Mutating a nanobody against a DUF2513 domain-containing protein

The target is a DUF2513 domain-containing protein from the Rhizobium/Agrobacterium group: MKTQDSPENWREIGSQVMRDLLLQIEKFDQGYGGDIEIETGDHEPQVVAEHLRLLLEARLIEGDAVPDDEYAFDHILPTRLTWSGHDFLETVRDPEIWKKTKEGALSARGFTLDLMQDLAKGFIKKQIEERTGIAL

The starting nanobody, numbered sequentially along its chain, is: QVQLVESGGGLVQAGGSLRLSCAASGYTGPPLFVGWYRQAPGKERELVAGIIFVINETYYADSVKGRFTISRDNAKNTVYLQMNSLKPEDTAVYYCAALLSFSSEGWYWGQGTQVTVSS

This is the structural model for those sequences.
């Protein structure tokens, strides 16, 4: 068995960590490519490290995998958001969009970054149509 | 403090062209939506062209399709409306509006710029 935790609880925690990390990287990016020190907050450091790796693999962030001689795993030191990272963050930045995106992902039994971005873009389009009266 | 400043309006003969600019300041990151609205005397304000930043989709009212083009320059935080083949019925005050969030007070409006198309 991979995990014994509730899938819904794990997916909710993971999605919140990803959004929090993207917000921090955006906030602390100085524009010169320096490494960003991530604050773990209430999250477990291993969960943060795993999600930074996922964000790097998904090409939403740039950063370096740095060996840690004291531990048996690499650390990701983020440097900035990519264009795709900025686009993803903007799709989920609005709290109402984020709420609807999470609900849609749980309903679809999927919680991939691509699914979340597609759902968020759909909800954004729908909300803009409602607020402007246009048909896109 | 969020500000939108329109420029580029004026008087032009029918068939002419104008380029409107909407320079934005006082917020970070791309907006959700920017639209150009117009209001002629005695008429309601109508959306003429818009751009949804995240999905990079544009909208044009039927009355302006093929003549107007909305575009953006993210480095200058500016949205443009290129208006070609202008007609007297395009005469209006043109307003730039930005939607920054879907919360209850997410809309910001410019002061407007007058466009007058003489026949």
């Amino acid at each position: 068995m991979k995990t014994q935790d509730s899938p819904e609880n794990w997916r909710e925690i993971g999605s919140q960590v990803m959004r929090d990390l993207l917000l921090q990287i955006e906030k602390f990016d100085q524009g010169y490519g320096g490494d960003i020190e991530i604050e773990t907050g209430d999250h477990e450091p291993q969960v943060v490290a795993e999600h930074l790796r996922l964000l790097l693999e998904a090409r939403l962030i740039e950063g370096d995998a740095v060996p840690d001689d004291e531990y048996a795993f690499d650390h990701i030191l983020p440097t900035r958001l990519t264009w795709s990272g900025h686009d993803f963050l903007e799709t989920v930045r609005d709290p109402e969009i984020w709420k609807k995106t999470k609900e849609g992902a749980l309903s679809a039994r999927g919680f991939t970054l691509d699914l979340m971005q597609d759902l968020a873009k759909g909800f954004i389009k729908k909300q803009i149509e409602e607020r402007t009266g246009i048909a896109l | 403090q969020v500000q939108l400043v329109e420029s580029g309006g004026g008087l032009v003969q029918a068939g002419g062209s104008l380029r409107l600019s909407c320079a934005a300041s006082g917020y970070t990151g791309p907006p959700l939506f920017v639209g150009w609205y117009r209001q002629a005397p005695g008429k309601e304000r109508e959306l003429v062209a818009g751009i949804i930043f995240v999905i990079n989709e544009t909208y044009y009212a039927d009355s302006v399709k093929g003549r107007f083009t909305i575009s953006r320059d993210n480095a200058k935080n500016t949205v443009y409306l290129q208006m070609n083949s202008l007609k007297p019925e395009d005469t209006a005050v043109y307003y730039c509006a930005a939607l920054l969030s879907f919360s209850s007070e997410g809309w910001y409006w410019g002061q407007g710029t007058q466009v007058t198309v003489s026949s």

Every structure and binding outcome here is a computational prediction, not a measurement.

What do alanine in place of the binder's Val54 and tyrosine in place of Phe102 do to binding? Val54, in CDR2, touches target Glu90, Thr91 and Lys121; Phe102, in CDR3, lies against target Asp94, Ile97, Ile124, Gln127, Ile128 and Arg131. Predicted binding holds steady, so the starting design stays. Alanine only grazes the target and tyrosine leaves Ile124 and Ile128, at no apparent net cost.

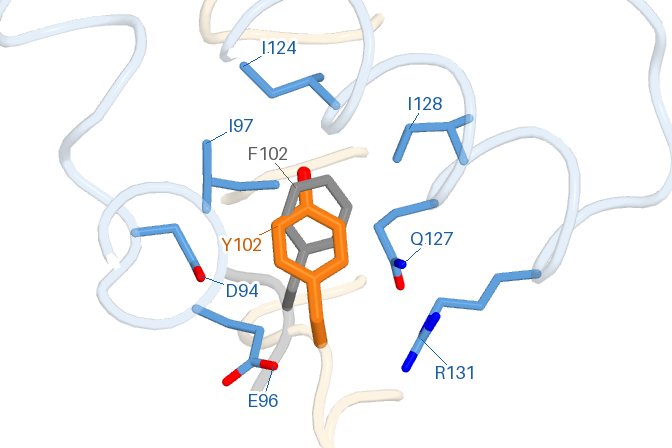
Tyrosine in place of Phe102 near target Asp94, Gln127 and Arg131, with the old side chain gray, the new one orange and target residues blue. Each close-up shows one of several predicted models, with close polar atoms joined by dashes; the description keeps to bonds found in a majority of the models.

Would one anticipate weaker predicted binding with valine in place of Ile52 and alanine in place of Val54? In CDR2, Ile52 rests on target Ile128 and Leu136. No, better binding is predicted, and both mutations are kept. Valine retains both hydrophobic contacts, and binder Leu32 reaches target Asp94. Smaller side chains may let the loop settle more comfortably.

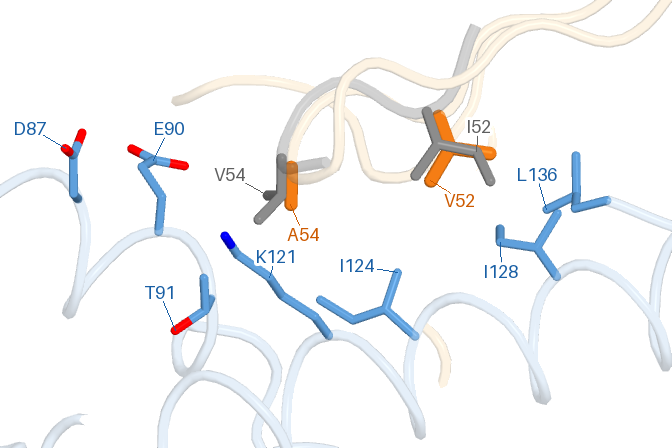
Valine in place of Ile52 and alanine in place of Val54, near target Glu90, Ile124 and Ile128.

Does a candidate with serine in place of Pro30, tyrosine in place of Phe102 and phenylalanine in place of Trp107 outperform the best design so far? Pro30 (CDR1) touches target Glu90, Phe102 sits among the target's helices, and Trp107 (CDR3) touches target Thr132. Yes, it is predicted to, and all three carry forward. Serine lets go, while Phe107 meets Arg131. Tyrosine shifts toward Lys100, and binder Leu32 takes over Ile124 and Ile128, plausibly a better match of polar and hydrophobic surfaces.

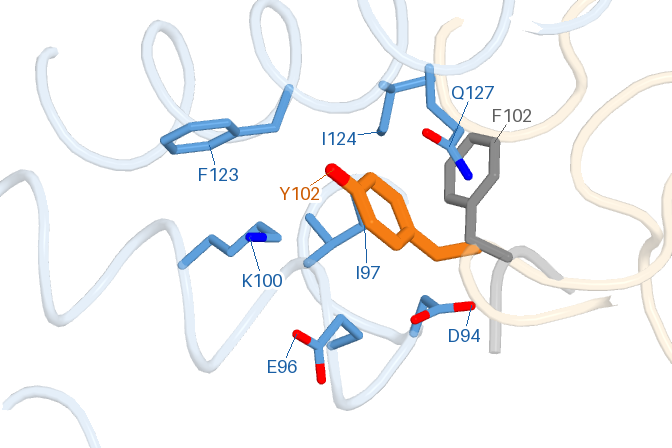
Tyrosine in place of Phe102, near target Glu96, Ile97, Lys100 and Gln127.

What's the likely effect of tryptophan in place of Tyr102 and threonine in place of Ser103? Tyr102 lies along target Glu96, Ile97, Lys100 and Gln127; Ser103 brushes Glu96. A large loss in binding is predicted, so neither is kept. Tryptophan occupies Ile124 and Ile128, apparently displacing binder Leu32, while threonine only skims Arg131.

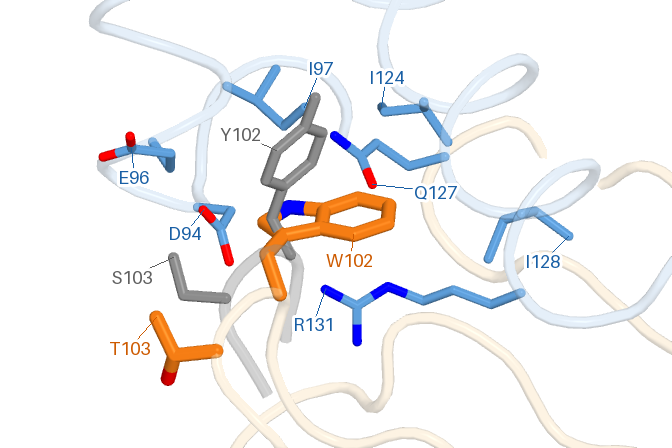
Tryptophan in place of Tyr102 and threonine in place of Ser103, near target Asp94, Ile124 and Arg131.

How does binding respond to asparagine in place of Ala54, tryptophan in place of Ile55 and aspartate in place of Leu99? Ala54 grazes target Glu90, Ile55 (CDR2) touches target Lys121 and Lys125, and Leu99 (CDR3) touches target Arg131. Predicted binding weakens, and the candidate is dropped. Asparagine hydrogen-bonds to Glu90's backbone, tryptophan adds Ile124 and aspartate forms a salt bridge with Arg131. These gains may not repay binder Leu32's loss of Ile124 and Ile128.

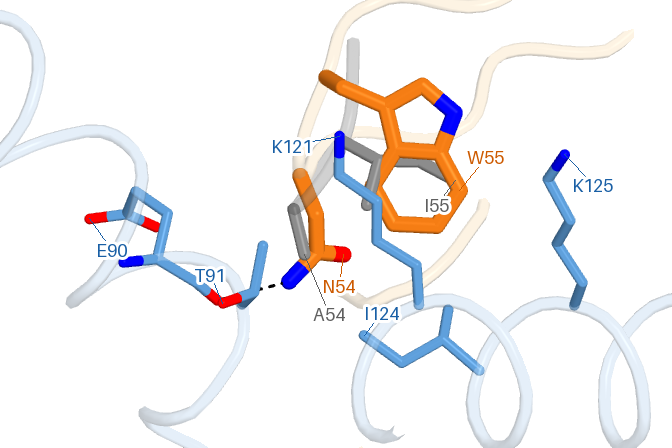
Asparagine in place of Ala54 and tryptophan in place of Ile55, near target Glu90, Lys121 and Lys125.

Would one anticipate poorer predicted binding with leucine in place of Phe33 and asparagine in place of Phe107? Phe33 (CDR1) covers target Ile128 and Thr132, and Phe107 leans on target Arg131. Yes, far weaker binding is predicted, and both rings stay. The complex cannot be modelled reliably, so no contacts explain the result.

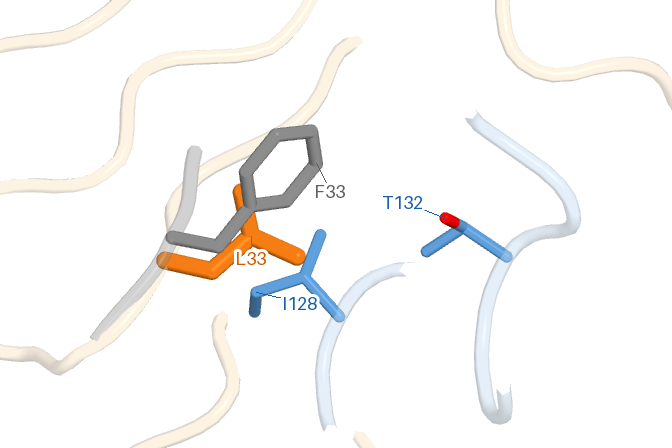
Leucine in place of Phe33, with target Ile128 and Thr132.

Do isoleucine in place of Val52 and phenylalanine in place of Tyr102 beat the best design so far? Val52 touches target Ile128, and Tyr102 reaches target Lys100. No, this double reversion is predicted to underperform and is set aside. Isoleucine adds Leu136, but phenylalanine returns to Ile124 and Ile128 as binder Leu32 leaves them, suggesting competition for that patch.

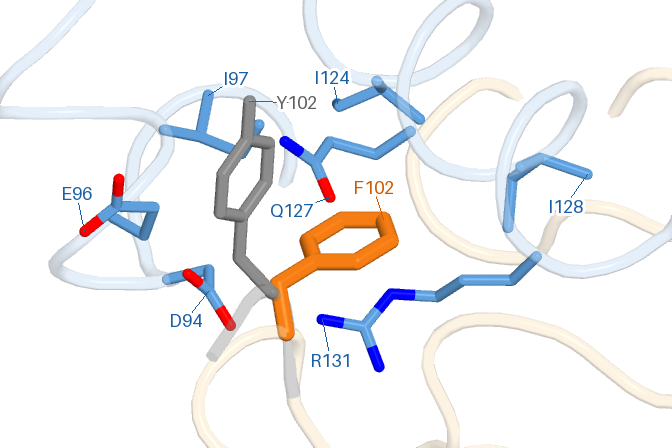
Phenylalanine in place of Tyr102, near target Ile97, Ile124 and Ile128.

What's the likely effect of tryptophan in place of Phe53 and aspartate in place of Ser103? Phe53 (CDR2) has no lasting contact, and Ser103 brushes target Glu96. A gain in binding is expected, and both are adopted. Neither explains it directly: tryptophan makes no stable contact, and aspartate brings negative charge near Glu96. The benefit may be indirect, since binder Ser30 and Ala54 now engage target Glu90, and Tyr102's backbone bonds to target Arg131.

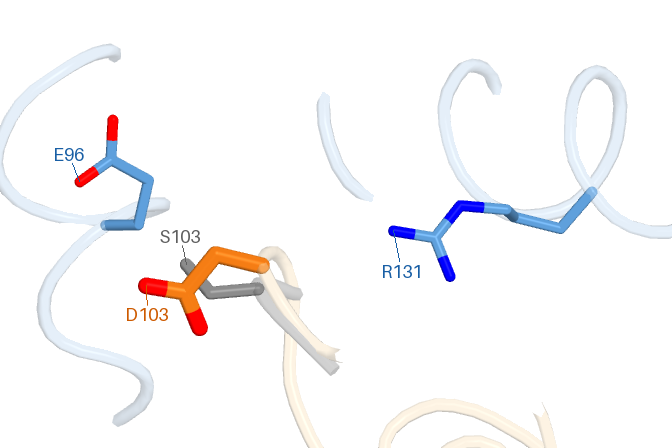
Aspartate in place of Ser103, near target Glu96 and Arg131.

What do valine in place of Ala54 and glutamine in place of Tyr102 do to binding? Ala54 sits against target Glu90, while Tyr102's backbone hydrogen-bonds to target Asp94, Gln127 and Arg131. Predicted binding weakens sharply, and neither is kept. No dependable model emerges. The starting design accommodates Val54, so losing the aromatic ring is the likelier cause.

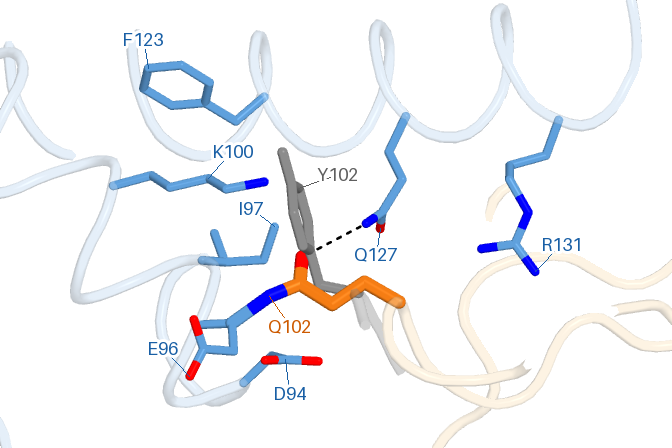
Glutamine in place of Tyr102, with target Asp94, Lys100 and Gln127.

Would one anticipate weaker predicted binding with glutamine in place of Glu57 and arginine in place of Phe107? Glu57 (CDR2) forms a salt bridge with target Lys125, and Phe107 rests on target Arg131. Yes, much weaker binding is predicted, so the candidate is discarded. Glutamine still hydrogen-bonds to Lys125. Arginine bonds to Arg131's backbone but puts two positive charges together, perhaps unsettling CDR3, where Tyr102 loses Glu96 and Lys100.

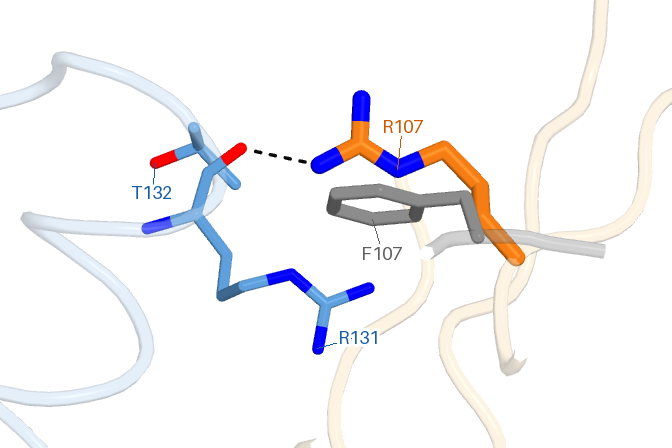
Arginine in place of Phe107, near target Arg131 and Thr132.

Does a candidate with aspartate in place of Glu57 and tryptophan in place of Tyr102 outperform the best design so far? The old residues reach target Lys125 and Lys100, respectively. No, it is predicted to fall far short and is dropped. The salt bridge survives, but tryptophan again swings onto Ile124 and Ile128, and binder Phe107 loses target Arg131. The larger ring probably fits poorly.

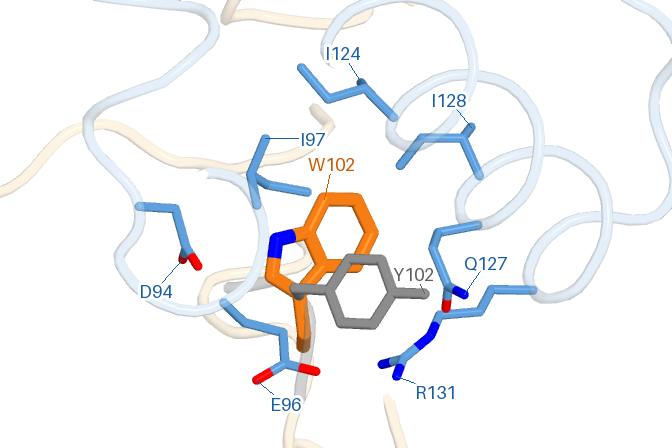
Tryptophan in place of Tyr102, near target Ile124, Ile128 and Arg131.

What's the likely effect of leucine in place of Phe33 and threonine in place of Ser101? Phe33 spans target Ile128 and Thr132; Ser101 (CDR3) grazes target Asp94. A large loss in binding is expected, so neither carries forward. Threonine engages Asp94 and Arg131, but its CDR3 neighbors lose backbone bonds to them. Leucine keeps only Ile128, suggesting that bridging to Thr132 takes a broader side chain.

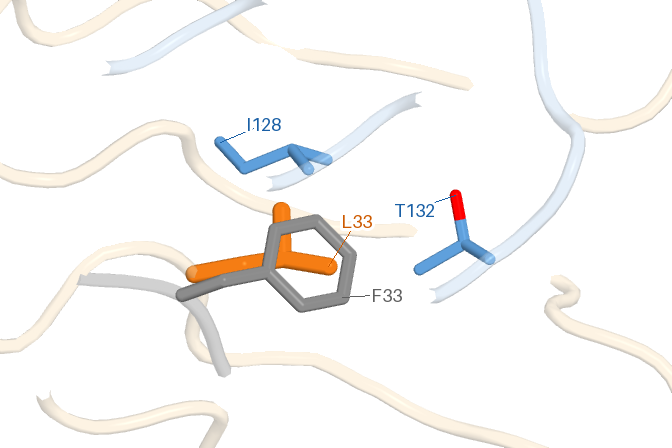
Leucine in place of Phe33, beside target Ile128 and Thr132.

What do alanine in place of Val52 and tyrosine in place of Ile55 do to binding? Val52 touches target Ile128 and Leu136, and Ile55 touches target Lys121 and Lys125. Nothing notable is predicted, and the best design so far stands. Alanine nearly loses contact, tyrosine trades Lys125 for Ile124, and binder Glu57's salt bridge disappears. Either this region is tolerant or the changes offset each other.

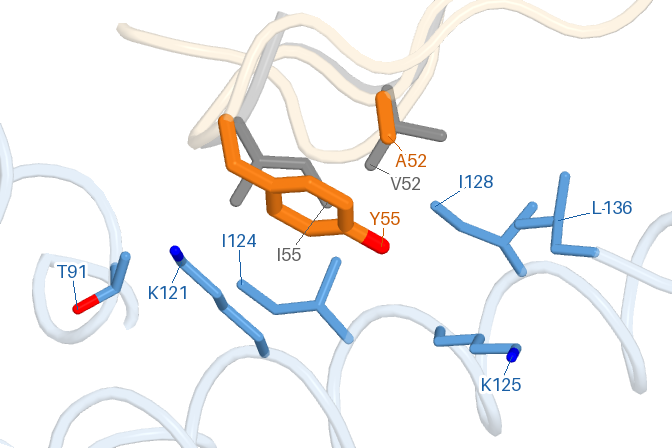
Alanine in place of Val52 and tyrosine in place of Ile55, near target Lys121, Ile124 and Ile128.

Would one anticipate poorer predicted binding with methionine in place of Ala54 and leucine in place of Phe107? These residues touch target Glu90 and Arg131, respectively. Yes, far poorer binding is expected, and neither is kept. Methionine adds Thr91 and Ile124, while leucine trades Arg131 for Thr132. Added bulk may shift the binder, or Arg131 may need a ring to lie against.

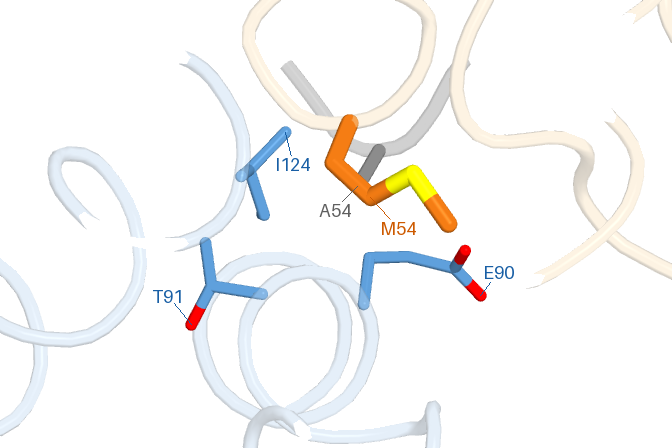
Methionine in place of Ala54, near target Glu90, Thr91 and Ile124.

Do leucine in place of Ala54 and phenylalanine in place of Tyr102 improve on the best design so far? Ala54 touches target Glu90, and Tyr102 extends to target Glu96 and Lys100. No, the candidate is predicted to do far worse and is dropped. Both new side chains contact Ile124, and hydrogen bonds to Glu90, Asp94 and Gln127 vanish. Crowding and the missing hydroxyl may both contribute.

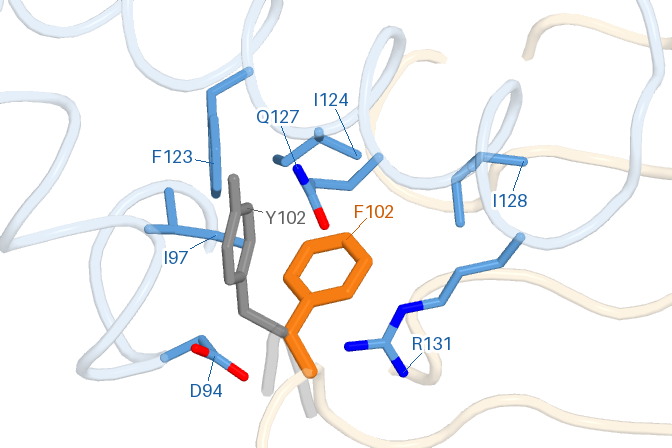
Phenylalanine in place of Tyr102, near target Phe123, Ile124 and Ile128.

What's the likely effect of asparagine in place of Leu99 and asparagine in place of Ser104? Both CDR3 residues meet target Arg131, Leu99 by nonpolar contact and Ser104 through its backbone. A loss in binding is predicted, so neither is adopted. Both asparagines hydrogen-bond to Arg131, but binder Tyr102 loses its bond to target Gln127. As with aspartate at 99, a polar contact may be a poor exchange for leucine's packing.

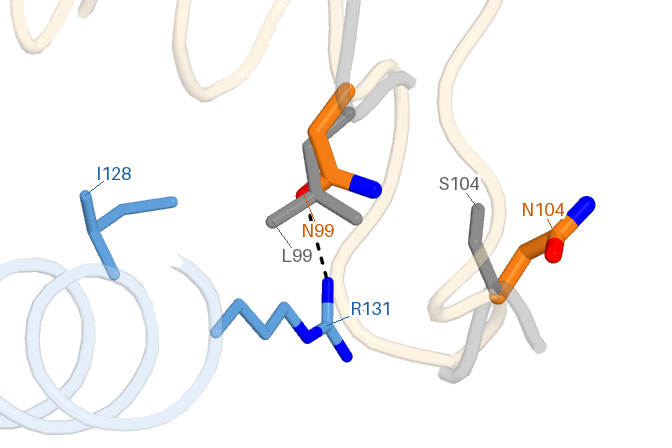
Asparagine in place of both Leu99 and Ser104, near target Ile128 and Arg131.

What do glutamine in place of Glu57 and serine in place of Asp103 do to binding? Glu57 pairs with target Lys125, and Asp103 sits near target Glu96. Predicted binding strengthens, and both are kept. Glutamine holds Lys125 with a hydrogen bond, while serine probably relieves repulsion from Glu96. This also points to Arg107 as the culprit in the earlier Gln57 candidate.

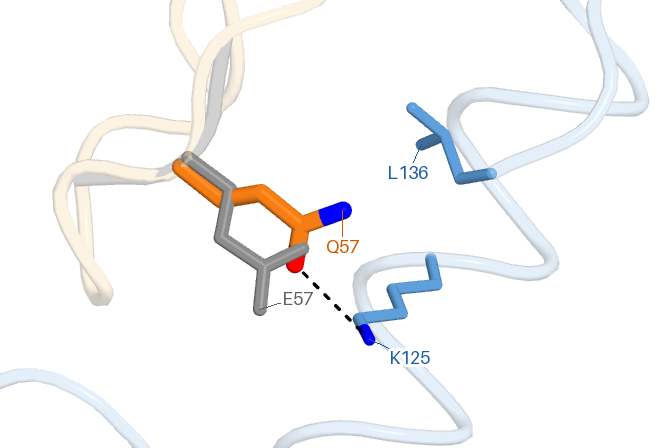
Glutamine in place of Glu57, near target Lys125 and Leu136.

That candidate is the best overall, predicted to bind far better than the start, with a confidently modelled interface. Its changes are Ser30, Val52, Trp53, Ala54, Gln57, Tyr102 and Phe107: QVQLVESGGGLVQAGGSLRLSCAASGYTGSPLFVGWYRQAPGKERELVAGIVWAINQTYYADSVKGRFTISRDNAKNTVYLQMNSLKPEDTAVYYCAALLSYSSEGFYWGQGTQVTVSS

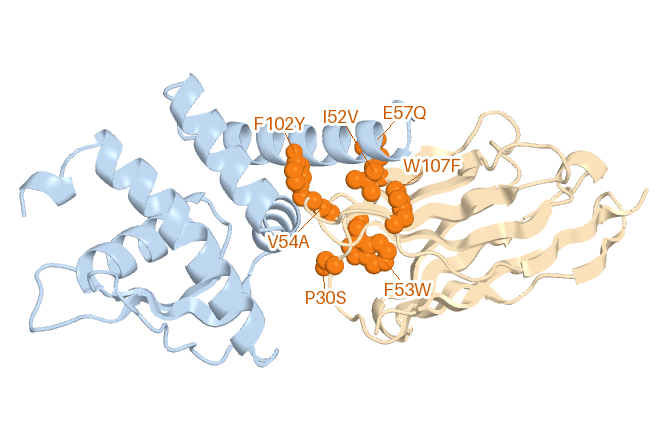
The whole final complex, with the target pale blue, the binder pale orange and side chains that differ from the start as orange spheres.

What does this target want from a binder? No mutation is tested alone, so each preference is an inference. The predictions favor hydrophobic cover from binder Leu32, Phe33, Leu47, Val52 and Tyr59 across the target surface formed by Ile124, Ile128, Thr132, Ile134 and Leu136. They favor tyrosine at binder position 102, lying along target Glu96, Ile97, Lys100 and Gln127 and leaving room for Leu32. Target Arg131 appears best served by packing from binder Leu99 and Phe107, plus a backbone hydrogen bond from Ser104. Elsewhere, small alanine at 54 suits target Glu90, and neutral glutamine at 57 suffices for target Lys125.

The predictions argue against bulk at 54, polar residues at 99, replacing Tyr102, and losing the rings at 33 or 107, including by putting a positive charge beside target Arg131. Extra hydrogen bonds or salt bridges do not by themselves improve predicted binding.